# A nanobody against a bacterial PE-PGRS family protein

## The starting design and how it sits

The starting design is a 118-residue nanobody (VHH) that lays its CDR2 and CDR3 across a patch of strands, loops and helix on a bacterial PE-PGRS family protein. Every structure and every effect on binding described here is computed, not measured.

Target sequence: MITVNVKPGSKKGPLVQTHDDGTLTIYVPERAVDGKANEAVTKLLAAHLGVPKSRLELVSGATARVKRFRVTP

Starting nanobody: QVQLVESGGGLVQPGGSLRLSCAASGFTFSKSAMTWVRQAPGKGPEWIAVILGSLPFYRTDSTKGRFTISRDNAKNTLYLQMTSLKPEDTALYYCAKGSDTGDGPAYRGPGTQVTVSS

Predicted structure:
């Protein structure tokens, strides 16, 4: 499980930061944490990890700032 | 400037082991996710493992517990320990740093060749 803390409405965004414990913070300029934001977050995460977006599955937090992803085979 | 340089490849017999290294500079290594990717002749690139801080993630269908990703932040170095090597592991292996902004460049090294043959 990959834990992402989304910071919406941020002038820092788009920006991905990885922490020592393996959690990430993703800053986005958009204020919402809806389905369009989920696609944007997934794209940023895939680009940051260097894995295809198709290998990332949002498993929890579809409408929350804390989202969890699984990397699938 | 971001620089990634791999080493440790070579010719090895089936069942053998290799440790690959990736020397990194020009960015804050400890705050970056790092990835190992391989590319066999005539095939597309295949990610192998990514490390987020100290937390590793593997593509389980390709390595089946034979490869271990690790990092040494004091030395700015990423590692891939490979064991029980098979001929199908023959590929160019390279490390990668992805984009922090989504639209910036991704970076990879030139790679190190691993050849598994009797």
């Amino acid at each position: 499980m990959i834990t992402v803390n989304v910071k919406p409405g941020s002038k820092k965004g788009p920006l991905v930061q990885t922490h020592d414990d393996g959690t990430l913070t993703i800053y986005v300029p958009e204020r919402a944490v809806d389905g369009k934001a989920n696609e944007a977050v997934t794209k940023l995460l895939a680009a940051h990890l260097g894995v295809p977006k198709s290998r990332l599955e949002l498993v929890s937090g579809a409408t929350a700032r804390v989202k969890r992803f699984r990397v699938t085979p | 400037q971001v620089q990634l340089v791999e080493s440790g490849g070579g010719l090895v017999q089936p069942g053998g082991s290799l440790r690959l290294s990736c020397a990194a500079s020009g960015f804050t290594f400890s705050k970056s996710a790092m990835t190992w990717v391989r590319q066999a002749p005539g095939k597309g690139p295949e990610w192998i493992a990514v490390i987020l801080g100290s937390l590793p993630f593997y593509r389980t269908d390709s390595t089946k517990g034979r490869f271990t990703i690790s990092r040494d932040n004091a030395k700015n170095t990423l590692y891939l320990q490979m064991t029980s090597l098979k001929p199908e592991d023959t590929a160019l292996y390279y490390c990668a740093k992805g984009s922090d902004t989504g639209d910036g460049p991704a970076y990879r090294g030139p790679g190190t060749q691993v050849t598994v043959s009797s």

Numbering runs sequentially along each chain, with no antibody scheme. In CDR2, Leu52 sits against the target's Ile2, Thr18, Gly22 and Leu49. Beside it, Ser54 pairs backbones with target Asp20, Leu55 rests on target Gly22, and Phe57 covers the target's Met1 and Ile2.

Target Leu49, at the end of a helix, also touches the binder's Val50 and makes a backbone hydrogen bond with Thr35 of CDR1. Framework Trp47 leans on target Val51 and Val71. In CDR3, Ser99 pairs backbones with target Ala47, while Asp100 does the same with target Val16 and also hydrogen-bonds to target His48.

Each trial mutates the incumbent, the best design so far, and is compared with it.

## The CDR2 hydrophobic patch and the CDR3 loop

Trial 1 combines F57P in CDR2 with G98R in CDR3, and the calculation strongly disfavors it. No reliable pose emerges, so any explanation is an inference from the starting structure. Proline removes the ring that covers target Met1 and Ile2 and constrains the backbone. Arginine needs far more room than Gly98, which just grazes target Ala47 and His48.

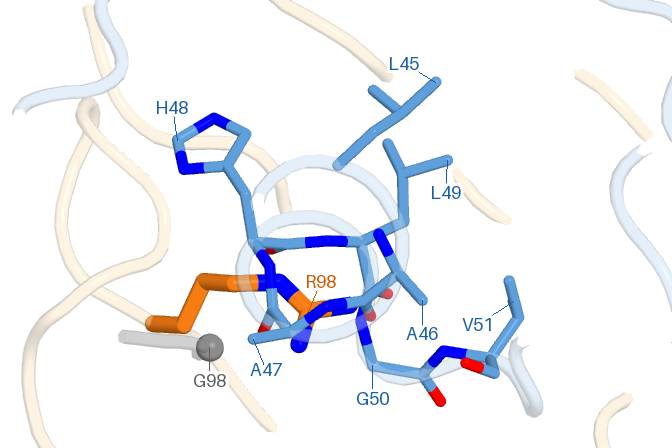
G98R overlaid on the incumbent's pose near target Ala47, His48 and Leu49, with the old residue gray, the new side chain orange and the target blue. Only one of the repeated predictions is pictured each time, with dashes for its possible hydrogen bonds; only those that persist from model to model count as bonds in the text.

Trial 2, D100S with T101E in CDR3, is disfavored. The variant cannot be placed with confidence. Serine may be too short to keep Asp100's hydrogen bond to target His48, and glutamate brings a charge to where Thr101 brushes the target's nonpolar Pro14 and Leu44.

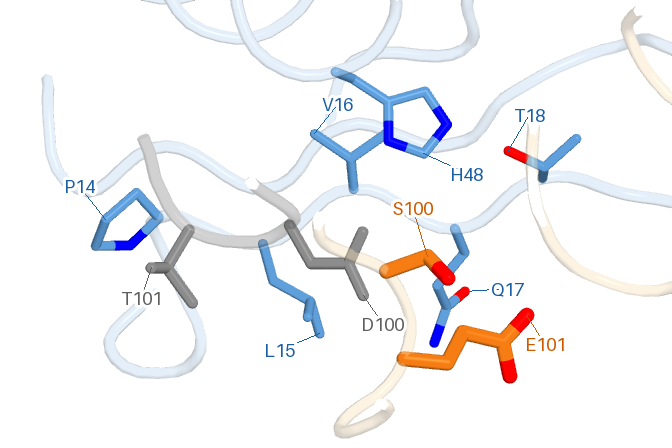
D100S and T101E beside target Pro14, Val16 and His48.

In trial 3, L52M, D100W and T101M together are strongly disfavored. Again there is no dependable pose. Methionine is more flexible than the leucine it replaces against target Ile2 and Leu49, and tryptophan puts a bulky ring in place of the small acid that reaches target His48. Either could hurt, as could the longer side chain at binder position 101.

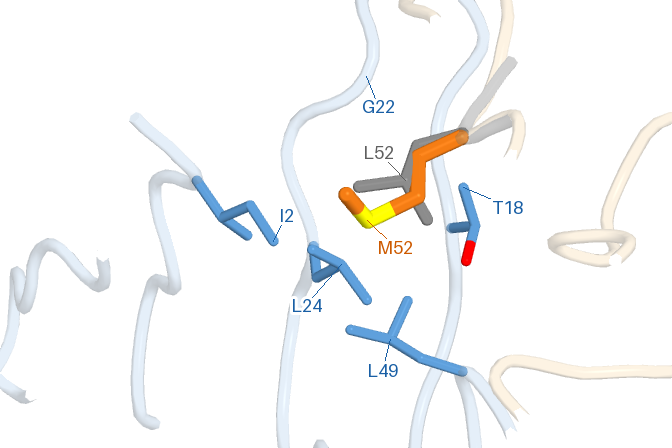
L52M overlaid on the incumbent's pose among target Ile2, Thr18, Gly22, Leu24 and Leu49.

Trial 4 pairs L52F with G102E, which the calculation also disfavors by a wide margin. With the docking uncertain, the likely suspects are a rigid ring too large for Leu52's site and a new charge where the binder's Gly102 lightly touches target Leu44 and Ala47.

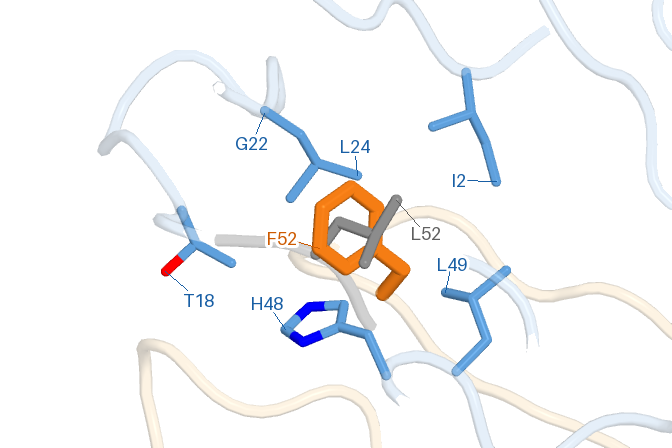
L52F with target Ile2, Thr18, Gly22, Leu24 and Leu49.

L52R and F57L, in trial 5, are disfavored. This time there is a pose to inspect. Arg52 hydrogen-bonds to the backbone of target Gly22 and reaches target Leu24, but gives up leucine's packing against the target's Ile2, Thr18 and Leu49. Leu57 keeps target Ile2 and lets go of Met1. Although Asp100 gains packing on target Val16, the binder loses its contacts from Trp47 to Val71, Ser54 to Asp20 and Leu55 to Gly22. A charged side chain in this largely nonpolar site probably unsettles CDR2.

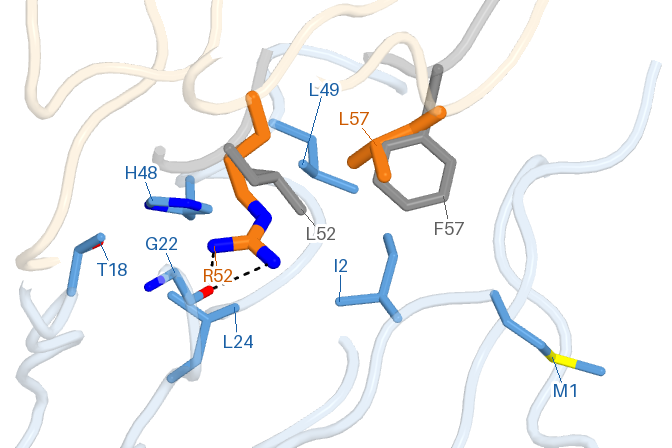
L52R and F57L with target Met1, Ile2, Gly22, Leu24 and Leu49.

Trial 6 tries F57L with S54N, and the calculation is essentially indifferent, so the starting design stays the incumbent. Asn54 keeps the backbone pairing with target Asp20 and adds a side-chain hydrogen bond to that backbone, while Leu57 again touches only target Ile2. The binder's Ala33 and Arg59 pick up packing on target His48 and Pro73, respectively. Since Leu57 is tolerated here, Arg52 looks the likelier culprit in trial 5.

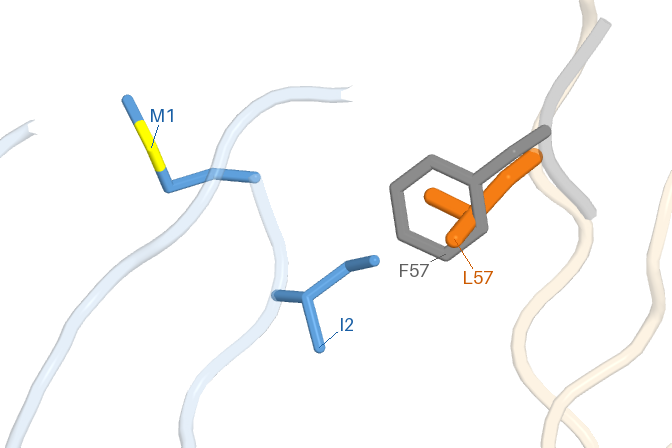
F57L beside target Met1 and Ile2.

## Around target His48 and Leu49

Trial 7 makes D100G and T101S in CDR3 and is disfavored. No trustworthy pose results. Glycine removes the side chain that bonds to target His48 and may loosen the loop. Asp100 and Thr101 have changed together each time, however, so their contributions cannot be separated.

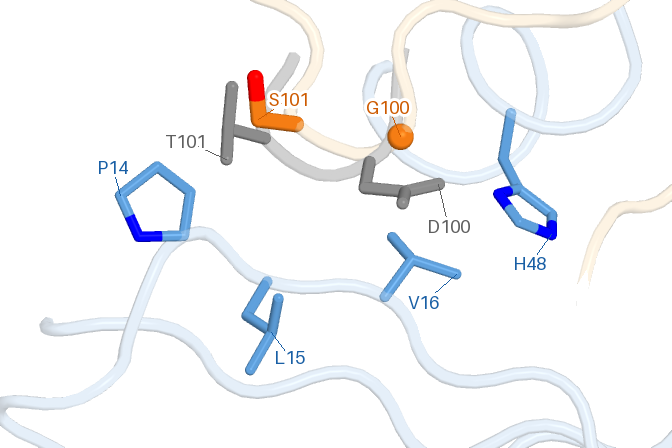
D100G and T101S near target Pro14, Val16 and His48.

For trial 8, A33E in CDR1 joins V50Y in CDR2, and the pair is heavily disfavored. The complex is too uncertain to read. In the incumbent, Ala33 lies at the edge of contact with target Thr18, His48 and Leu49, and Val50 rests on that same leucine. Enlarging both plausibly crowds the end of the target helix.

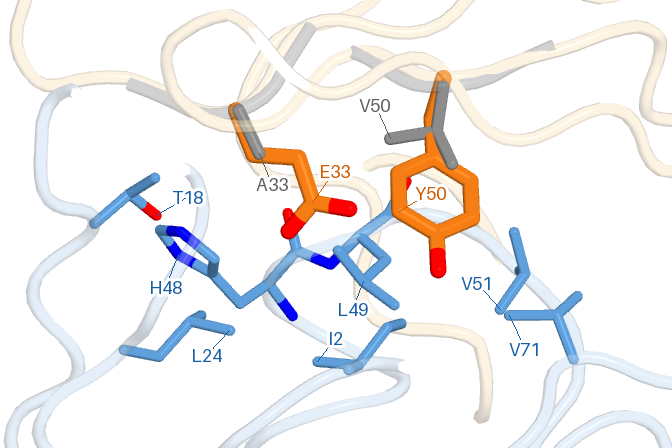
V50Y and A33E overlaid on the incumbent's pose near target Thr18, His48, Leu49 and Val51.

## The target's Asp20 loop, N-terminus and Pro14 patch

Trial 9 introduces L52I and L55V in CDR2, and the calculation favors it. Ile52 keeps all of leucine's partners and adds target Leu24, while Val55 touches target Asp21 as well as Gly22. Further away, the backbone of binder Lys31 now bonds to target Thr18, and Gly98 pairs backbones with target His48. Both new side chains are hydrophobic and branched at the beta carbon, which may seat the loop more snugly. Both mutations are carried forward.

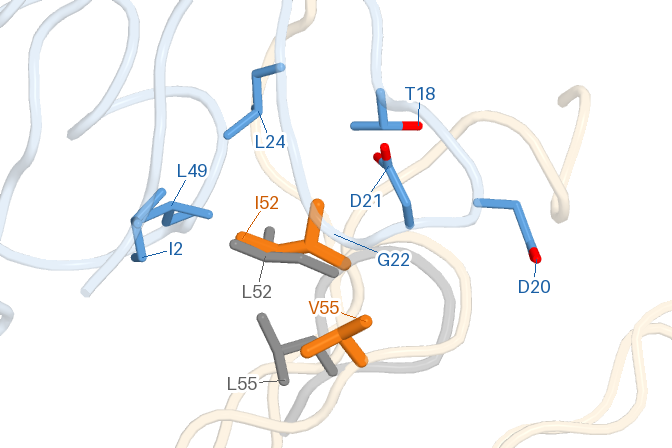
L52I and L55V against target Ile2, Asp21, Gly22, Leu24 and Leu49.

F57K in CDR2 and G102P in CDR3 make up trial 10, which is favored and becomes the incumbent. Lys57 hydrogen-bonds to the backbone of target Met1 and lies against target Ile2 and Gly22, a natural use of a long aliphatic stem with a polar tip. Pro102 packs against target Pro14 and Leu44, where glycine offered little, and may stiffen CDR3.

New hydrogen bonds run from the binder's Trp47 to the target Gly50 backbone and from Tyr58 to target Arg55. The Ser54 hydroxyl switches from the backbone of target Asp20 to its side chain. In exchange, Ile52 loses target Thr18 and Asp100 loses its pairing with target Val16. Neither mutation can take the credit alone.

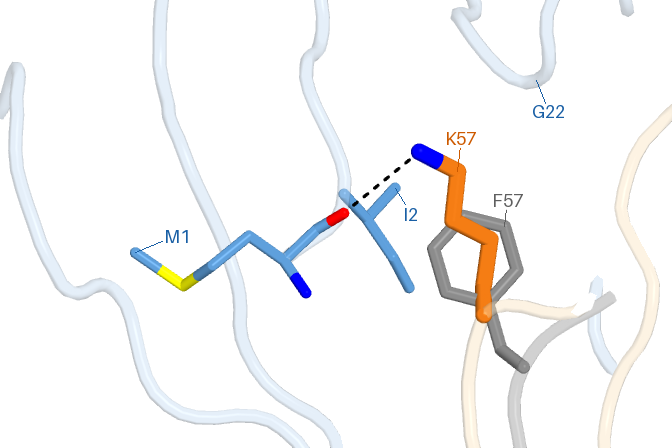
F57K with target Met1, Ile2 and Gly22.

## Along the target helix

Trial 11, with T35I, G98Y and S99T, is strongly disfavored by the calculation. It yields no credible pose. All three original residues hydrogen-bond to the target helix's backbone: Thr35 to Leu49, Gly98 to His48 and Ser99 to Ala47. Isoleucine lacks the hydroxyl for the first bond, and added bulk in CDR3 could hold the backbones apart.

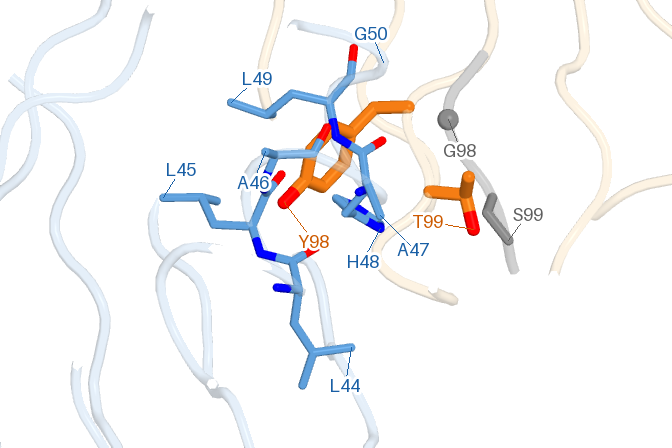
G98Y and S99T overlaid on the incumbent's pose along target Leu44 to Gly50.

Trial 12 brings Y58E, G98W and P102L, and it too is sharply disfavored. Trp98 actually spreads over target His48, Leu49 and Gly50 and bonds to the Leu49 backbone, and the binder's Ala33 and Val50 gain packing. But Ser99 loses its pairing with target Ala47, and Trp47 trades target Gly50 and Pro52 for Val71. Glu58 holds neither of tyrosine's target partners, Arg55 and Val71, while Leu102 swaps target Pro14 for Lys43. The new packing apparently fails to repay what is displaced.

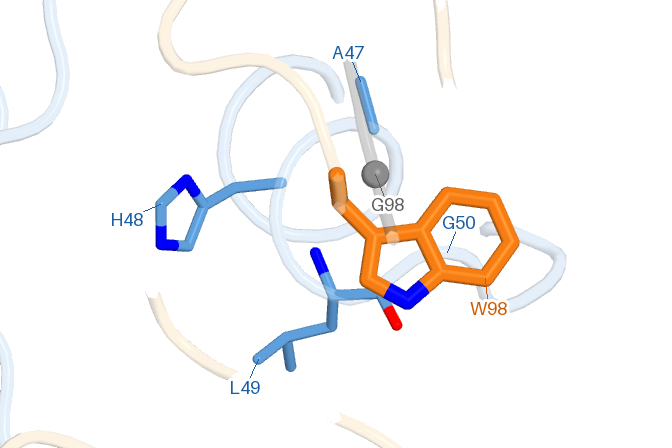
G98W beside target Ala47, His48, Leu49 and Gly50.

With T35R, S54I and P102Q, trial 13 is strongly disfavored. Arg35 touches target Gly50 but lacks threonine's bond to Leu49. Ile54 keeps only the backbone pairing with target Asp20, and Gln102 still meets target Pro14 and Leu44. The backbone of binder residues 31 to 33 gains bonds to target Thr18 and His48, yet Trp47 loses target Gly50 and Pro52, and Lys57 loses target Ile2. The long arginine may be pushing the neighboring framework away.

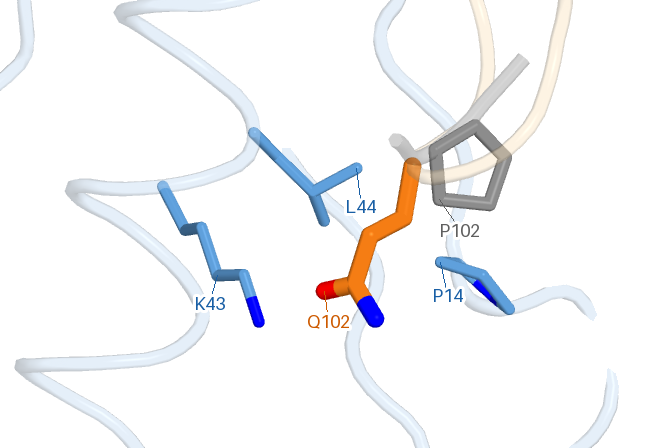
P102Q with target Pro14, Lys43 and Leu44.

## Binder Tyr58 and the surrounding loops

Trial 14 tests Y58F with P102F, and the calculation disfavors the pair. Phe58 stays on target Val71 but has no hydroxyl for target Arg55. Phe102 touches target Pro14 and Leu44 just as proline does. The cost may lie in the missing hydrogen bond, the loss of proline's rigidity, or both.

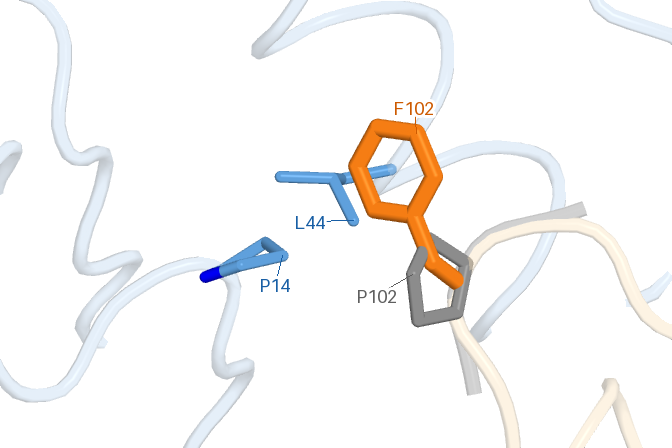
P102F against target Pro14 and Leu44.

In trial 15, the CDR2 mutations S54T and Y58V are disfavored. Thr54 keeps the pairing with target Asp20, though its hydroxyl now bonds to that residue's backbone instead of its side chain. Val58, presumably too short, makes no lasting contact. The binder also loses the links from Lys31 to target Thr18 and from Lys57 to target Gly22.

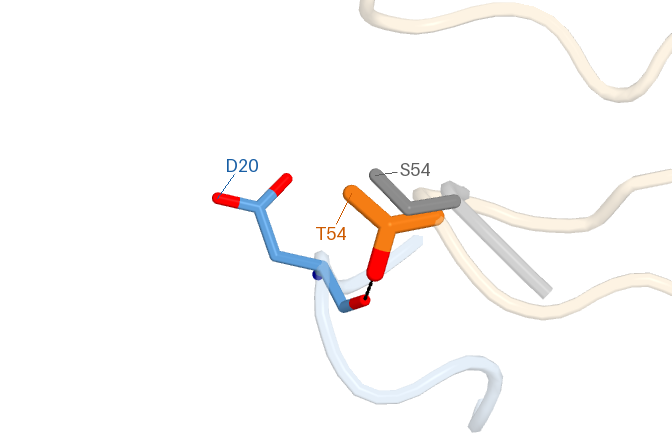
S54T beside target Asp20.

Trial 16 combines A33S in CDR1 with S54N and R59Y in CDR2; the calculation favors it, and all three are kept. Ser33 both packs against and hydrogen-bonds to target His48, which alanine hardly reached. Asn54 retains the backbone pairing with target Asp20 without serine's side-chain bond, and binder position 59 has no persistent contact before or after. Ser33 offers the most visible explanation, but no variant isolates it, and the contacts reveal no role for Tyr59.

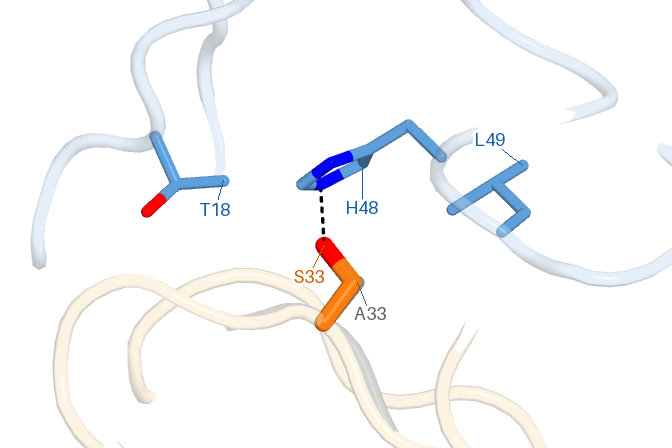
A33S with target Thr18, His48 and Leu49.

## The whole interface

The best design is that of trial 16, carrying A33S, L52I, S54N, L55V, F57K, R59Y and G102P. The calculation strongly favors it over the start, though confidence in its predicted interface is only moderate.

Final nanobody: QVQLVESGGGLVQPGGSLRLSCAASGFTFSKSSMTWVRQAPGKGPEWIAVIIGNVPKYYTDSTKGRFTISRDNAKNTLYLQMTSLKPEDTALYYCAKGSDTPDGPAYRGPGTQVTVSS

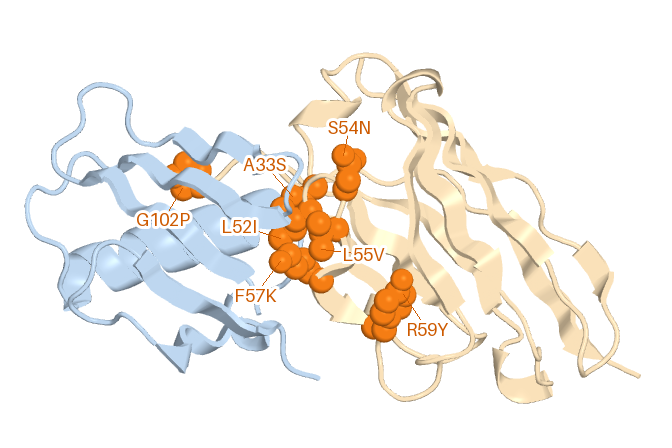
The final complex, with the target pale blue, the binder pale orange and the side chains that differ from the start as orange spheres.

In CDR2, the predictions favor compact, branched hydrophobic side chains: Ile52 among target Ile2, Gly22, Leu24 and Leu49, and Val55 on target Asp21 and Gly22. Lysine suits position 57, beside the target's N-terminus, and serine or asparagine suits position 54, whose backbone pairs with target Asp20. Aromatic residues flank this patch, with Trp47 on target Gly50 to Pro52 and Tyr58 on target Val71.

Along the target helix, the predictions favor small residues that allow a close approach: Ser33 and Gly98 at target His48, and Ser99 at target Ala47. Pro102 covers target Pro14 and Leu44. In the final model, Asp103 also forms a salt bridge with target Lys43, and the Lys31 backbone bonds to target Thr18.

The predictions argue against large side chains at binder positions 33, 50 and 98, against arginine, methionine or phenylalanine at 52, and against replacing Thr35, Tyr58, Pro102 or the Asp100–Thr101 pair. Every trial changes several residues, so these preferences are inferred from combinations. Overall, they favor modest changes of shape and polarity that preserve the backbone hydrogen bonds to the target's helix and Asp20 loop.